# Tuning a nanobody against a DUF2750 protein

The target is a DUF2750 domain-containing protein from Rhodanobacteraceae: MKEIEAVSKLSREARVEHFIKRVVGHEELWGIQRDGWVLAGNGSGLEVFQVWPHEEYARLCCVGEWEDCEPAAISMDDFMNTFVPDFDEKRIVVGVFYTPTDNGVLMPPYELAQQLQAHEDEWY

The starting binder is a 115-residue nanobody: QVQLQESGGGLVQPGGSLRLSCAASGSFSPSDLMGWYRQPPGKQREWVATILSPRFINYADSVKGRFAISRDNAKNTVYLQMNDLKPEDTAVYYCNAQTYPPDSWGQGTQVTVSS

Numbering runs sequentially along each chain, not by an antibody scheme. The site on the target includes a loop from G43 to L46 and a hydrophobic patch around V93, V105, L106, P108 and P109. Charged target residues also feature, among them D88, R91, R12 and E13.

The nanobody initially meets the patch with its first two binding loops, CDR1 and CDR2, while CDR3 reaches target residues T101 to N103. Each step makes substitutions in the incumbent, the best design so far. Every structure and outcome here is computed, and none is measured.

## 1. L52→I

Per the model, L52→I probably lowers affinity for the target. In CDR2, L52 rests against target V93, L106 and M107, whereas the variant cannot be placed with confidence. Isoleucine branches closer to the backbone and may fit poorly in this version of the binder. The starting design stays.

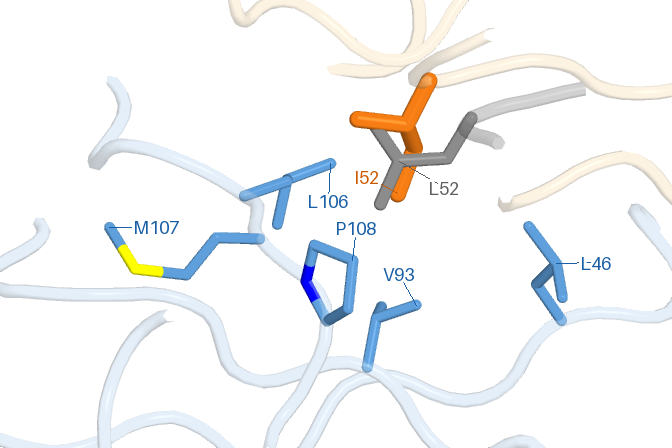
L52→I beside target L46, V93, L106, M107 and P108, with the old side chain gray, the new one orange and target residues blue. In every panel, a dashed line is a polar contact in that particular model; the text goes by what most predictions agree on, which may be fewer bonds.

## 2. L33→T

L33→T in the binder is expected to lower affinity. The CDR1 leucine lies against target L46 and L106. Threonine offers them less hydrophobic surface, though without a reliable pose that explanation is tentative. The substitution is dropped.

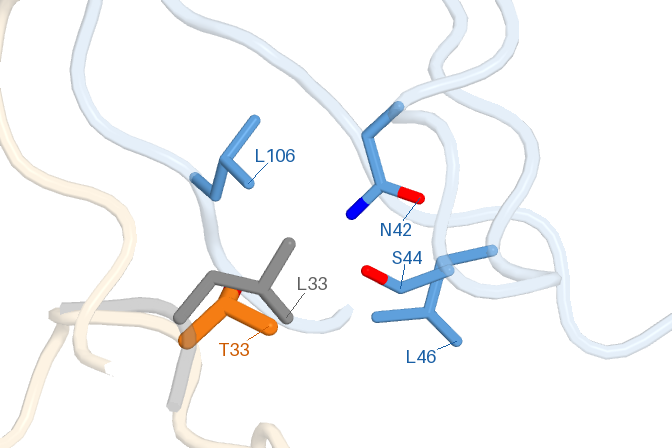
L33→T with target N42, S44, L46 and L106.

## 3. S31→I + L33→T

With S31→I + L33→T, the complex is predicted to form more readily. In CDR1, S31 grazes target V105 and L106, while I31 has no steady partner; T33 only brushes target L46 and L106. Elsewhere, binder D32 gains packing against target L106, binder Y100 meets target R12, and binder R55 hydrogen-bonds to the backbone of target D88.

Only I31 separates this variant from step 2, so it makes the difference, perhaps by altering how the loop sits. This design becomes the incumbent.

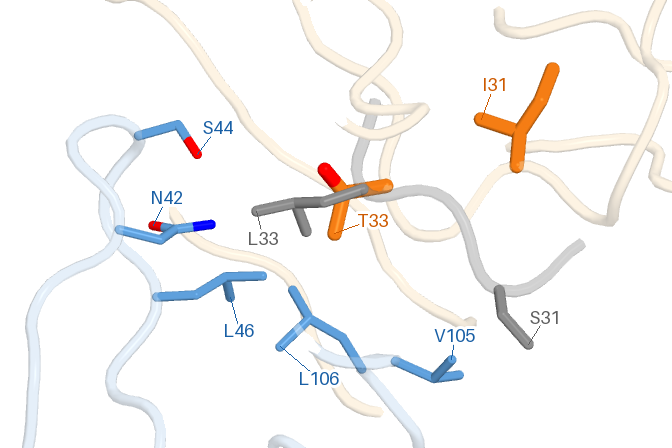
S31→I + L33→T with target S44, L46, V105 and L106.

## 4. L52→S + R55→Y

L52→S + R55→Y leaves the nanobody a much weaker binder in the prediction. The incumbent's L52 nestles into the hydrophobic patch, and its R55 forms a salt bridge with target D88. The variant has no trustworthy pose. Losing both nonpolar bulk and a positive charge from CDR2 is a plausible cause, and neither substitution is kept.

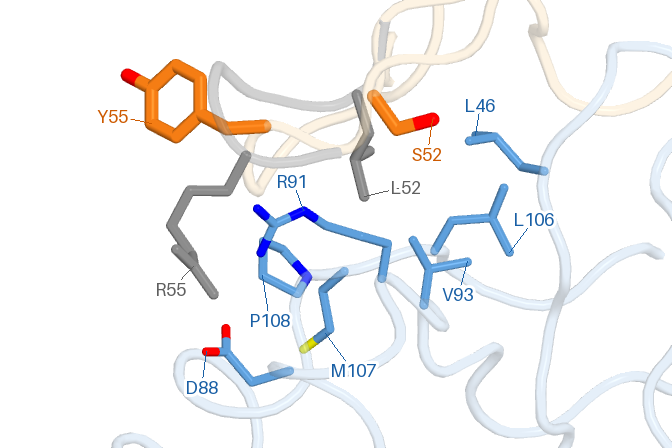
L52→S + R55→Y laid onto the earlier design's pose, with target D88, R91, V93 and L106.

## 5. N58→A

There is reason to expect that N58→A makes binding stronger. In CDR2, N58 touches target G45 and hydrogen-bonds to its backbone; alanine keeps only the packing. A polar group must shed water to make such a bond, so the bond may be worth less than a compact fit against this loop. A58 is carried forward.

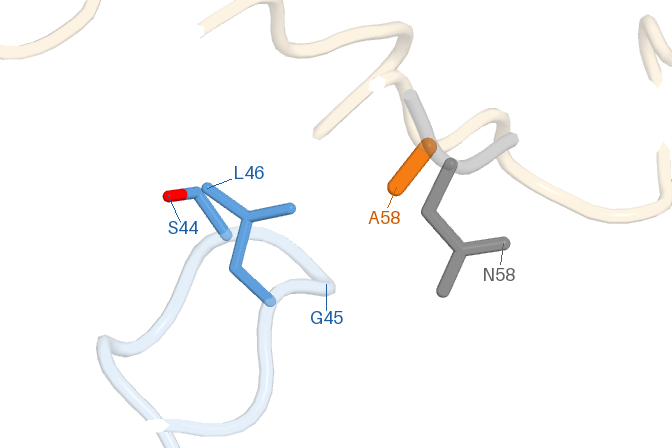
N58→A beside target S44, G45 and L46.

## 6. M34→L + L52→I + Y100→A + P101→Y

Grafting M34→L + L52→I + Y100→A + P101→Y onto the incumbent leaves its predicted grip about unchanged. The pose shifts, with binder I52 meeting target L46 and P108. In CDR3, A100 and Y101 trade contacts at target D102 and N103 for hydrogen bonds to target E13. Binder position 34 has no steady contact either way.

Binder D32 loses its salt bridge to target R12, so gains and losses may cancel. The incumbent stays.

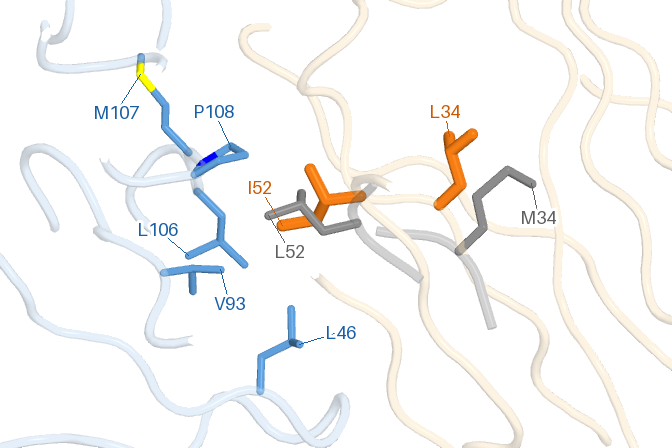
M34→L + L52→I with target L46, V93, L106, M107 and P108.

## 7. S53→T + Y100→L + P101→Y + P102→G

Per the model, S53→T + Y100→L + P101→Y + P102→G probably boosts affinity. Binder position 100 moves from target D102 to target E13 and V105. Binder Y101 and G102 graze target E13 and R12, respectively, while binder position 53 still skims target P108.

Target R12 switches its salt bridge from binder D32 to binder D103 and gains a hydrogen bond with the backbone of binder T99. Removing two rigid prolines may let CDR3 settle here, although no substitution is isolated. All four are kept.

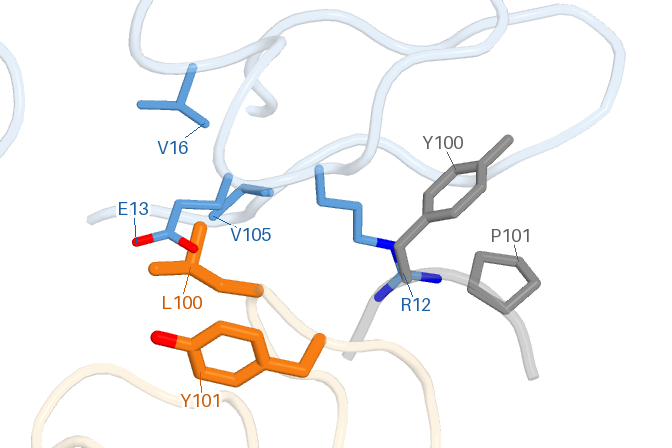
Y100→L + P101→Y with target R12, E13, V16 and V105, the old binder laid onto the new pose.

## 8. T33→L + T50→H

T33→L + T50→H is expected to leave affinity roughly intact. In CDR2, histidine preserves threonine's hydrogen bond to the backbone of target S44, though not its packing against target L46. Binder L33 replaces packing against target L106 with light touches on S44, L46 and L106. The surviving bond may explain the tolerance, but the incumbent keeps both threonines.

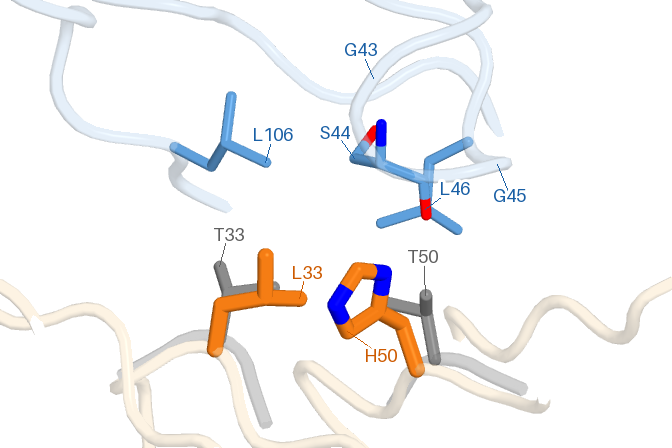
T33→L + T50→H beside target G43 to L46 and L106.

## 9. F28→L + L52→I

If the binder undergoes F28→L + L52→I, its complex is predicted to form more readily. Binder position 52 exchanges target V93 and M107 for L46 while retaining P108. Position 28, in CDR1, has no steady contact before or after.

L52→I alone fares worse in step 1, so either the remodelled binder now suits isoleucine or L28 helps indirectly. The contacts cannot settle which. Both join the incumbent.

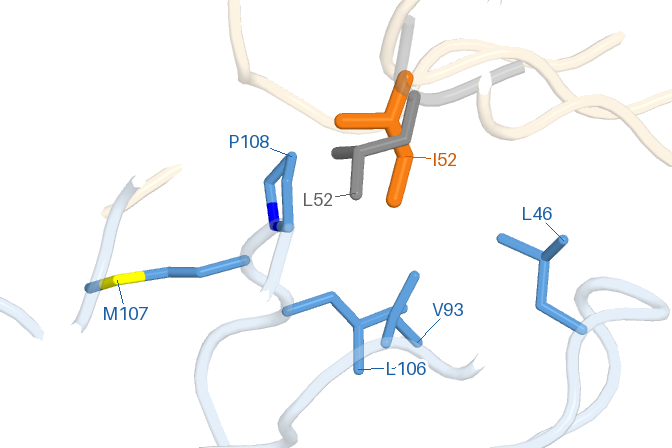
L52→I among target L46, V93, L106, M107 and P108.

## 10. T33→A + L100→I + G102→A + D103→Y

T33→A + L100→I + G102→A + D103→Y yields a far weaker predicted binder. Binder Y103 lies against target R12 but cannot replace aspartate's salt bridge. The new alanines lose faint contacts with target L106 and R12, and binder I100 swaps target V105 for V16. The missing charge is a likely contributor, and the set is discarded.

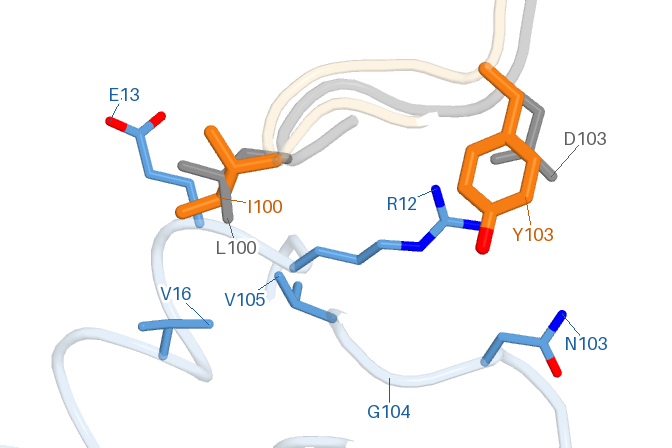
L100→I + D103→Y with target R12, E13, V16 and V105.

## 11. I52→P + D103→S

There is reason to expect that I52→P + D103→S makes binding much weaker. Binder I52 normally contacts target L46 and P108, and binder D103 pairs with target R12; the variant finds no dependable pose. Proline may distort CDR2, while serine removes the charge. Neither is adopted.

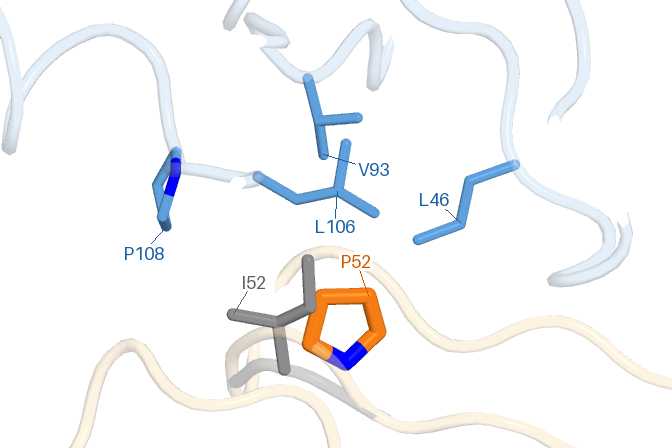
I52→P laid onto the earlier design's pose, with target L46, V93, L106 and P108.

## 12. T33→F + Q98→V

Adding T33→F + Q98→V greatly loosens the incumbent's modelled grip. Where binder T33 just grazes target L106, phenylalanine presses against S44, L46 and L106. In CDR3, position 98 exchanges a faint contact with target S44 for one with R12. The contacts do not explain the loss, though the ring may crowd the target loop. The incumbent holds.

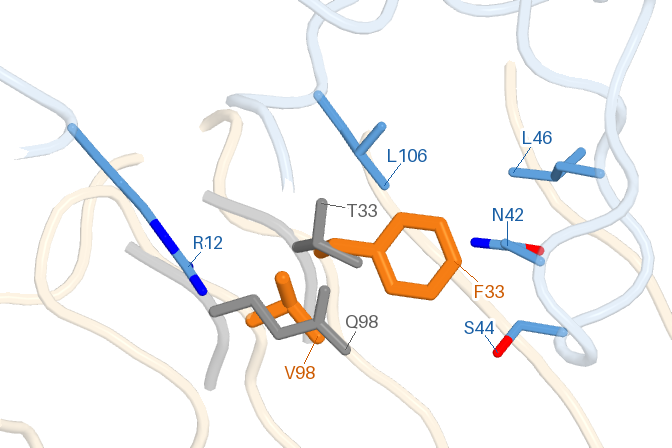
T33→F + Q98→V with target R12, S44, L46 and L106.

## 13. L100→S + G102→V

Per the model, L100→S + G102→V probably lowers affinity. Binder S100 still contacts target V105 but replaces packing against target E13 with a hydrogen bond between backbones. Binder V102, like glycine, only brushes target R12. Reduced packing or a stiffer CDR3 could be responsible, and the pair is dropped.

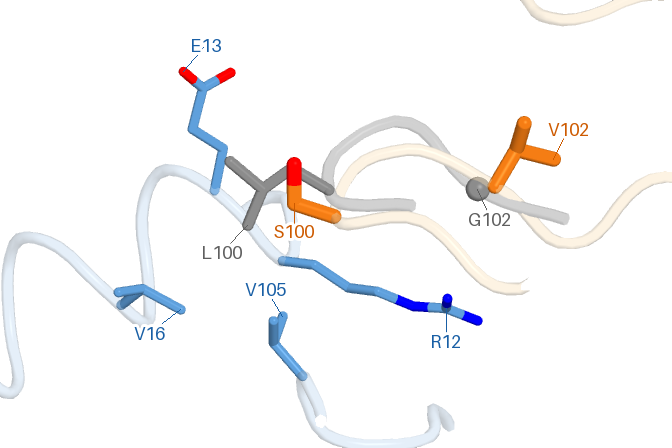
L100→S + G102→V with target R12, E13, V16 and V105.

## 14. T33→V + L100→S

T33→V + L100→S is expected to leave affinity about the same. Binder V33 sits more firmly against target L106, and binder S100 makes the backbone bond to target E13 while touching both E13 and V105. Serine is therefore tolerable here: either G102→V drives the loss in step 13, or V33 compensates now. The incumbent is unchanged.

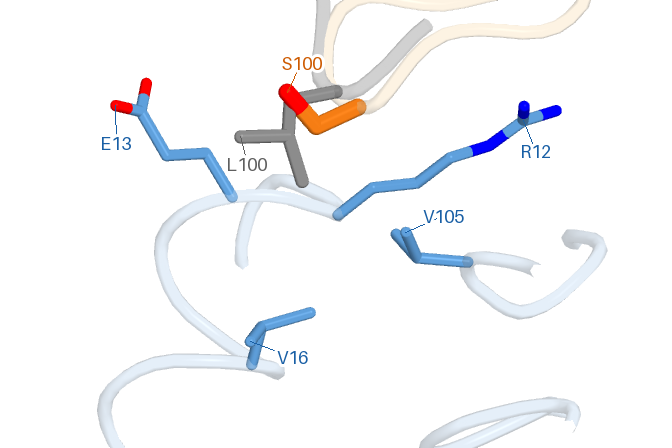
L100→S beside target R12, E13, V16 and V105.

## 15. I52→L + L100→Q + G102→M + D103→G

After I52→L + L100→Q + G102→M + D103→G, the complex is predicted to form far less readily. Binder L52 returns to target V93 and M107. Binder Q100 gains a backbone hydrogen bond to target R12 but leaves V105, and binder M102 and G103 have no steady partners. The lost salt bridge to target R12 is again a suspect. Nothing carries forward.

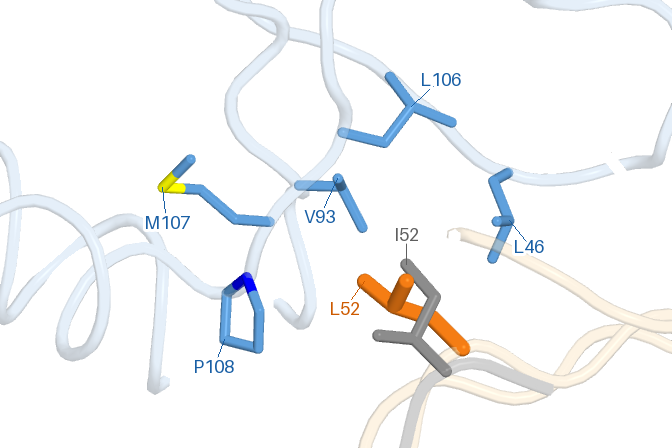
I52→L with target L46, V93, L106, M107 and P108.

## 16. T50→R + A58→G + L100→V + G102→R

T50→R + A58→G + L100→V + G102→R leaves a much weaker binder, as modelled. Binder R50 loses the hydrogen bond to target S44, and binder G58 only skims target G45 and L46. Binder V100 retains contact with target E13 and V105, while binder R102 brings positive charge near target R12. A looser hold on the target loop and charge repulsion may both contribute. The incumbent stays.

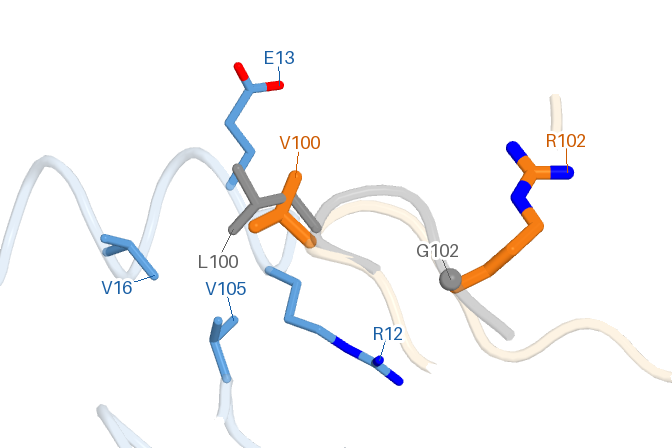
L100→V + G102→R with target R12, E13, V16 and V105.

## 17. R55→W + I57→L

There is reason to expect much weaker binding from R55→W + I57→L. Binder R55 engages target D88 and R91 through packing and hydrogen bonds, plus the D88 salt bridge; tryptophan makes no lasting contact. Binder position 57 trades a light touch on target L46 for a backbone hydrogen bond to target R91, and binder T50 loses target S44. Arginine may help seat all of CDR2, and the pair is rejected.

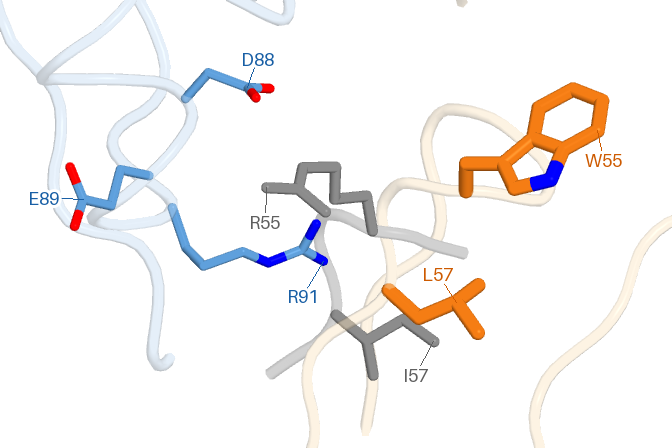
R55→W + I57→L with target D88, E89 and R91.

## 18. T53→V + D103→I

Grafting T53→V + D103→I onto the incumbent sharply loosens its predicted grip. Binder V53 loses a marginal contact with target P108, and binder I103 merely grazes target R12 and N103. Target R12 loses both its salt bridge and its bond to binder T99, which seems the likelier cause. Neither substitution is kept.

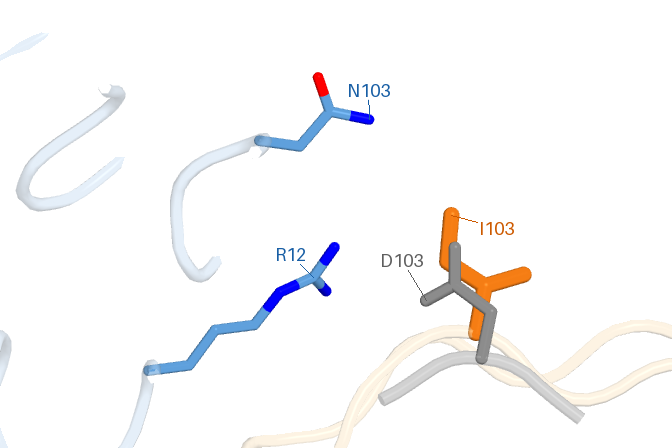
D103→I beside target R12 and N103.

## What this target wants

The best design is the one from step 9: QVQLQESGGGLVQPGGSLRLSCAASGSLSPIDTMGWYRQPPGKQREWVATIITPRFIAYADSVKGRFAISRDNAKNTVYLQMNDLKPEDTAVYYCNAQTLYGDSWGQGTQVTVSS

It carries F28→L + S31→I + L33→T + L52→I + S53→T + N58→A + Y100→L + P101→Y + P102→G. It is predicted to bind far better than the start, with a confidently modelled interface.

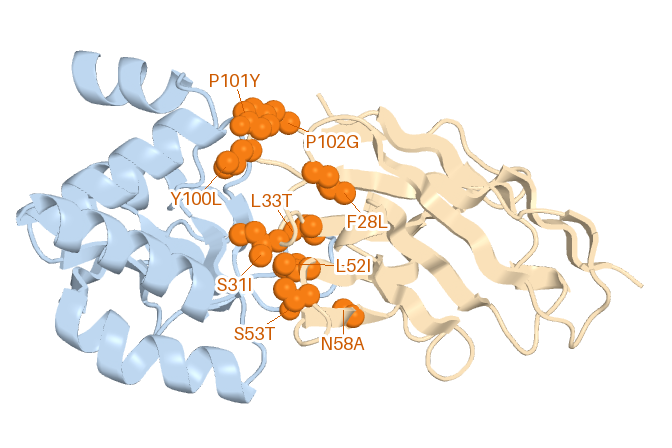
The whole final complex, with the target pale blue, the binder pale orange and side chains that differ from the start as orange spheres.

The predictions favor two charged anchors on the binder: arginine at 55 for target D88, and aspartate at 103 for target R12. Every variant replacing either fares far worse, although each also carries other substitutions.

They also favor hydrophobic packing, with binder I52 and F56 around target P108 and binder L100 against target E13 and V105, though serine can serve at 100. Binder I31 helps alongside T33 and ends up against target P108 and E111. At the target's S44 loop, where framework W47 also rests, the preference is for alanine at binder position 58 and a hydrogen-bonding threonine or histidine at 50.

Besides losing either anchor, the combinations to avoid include those with serine or proline at binder position 52, arginine at 50, phenylalanine at 33, or a larger residue in place of G102. These warnings come from grouped substitutions, and as L33→T shows, a change that lowers predicted affinity alone can still belong to a better design.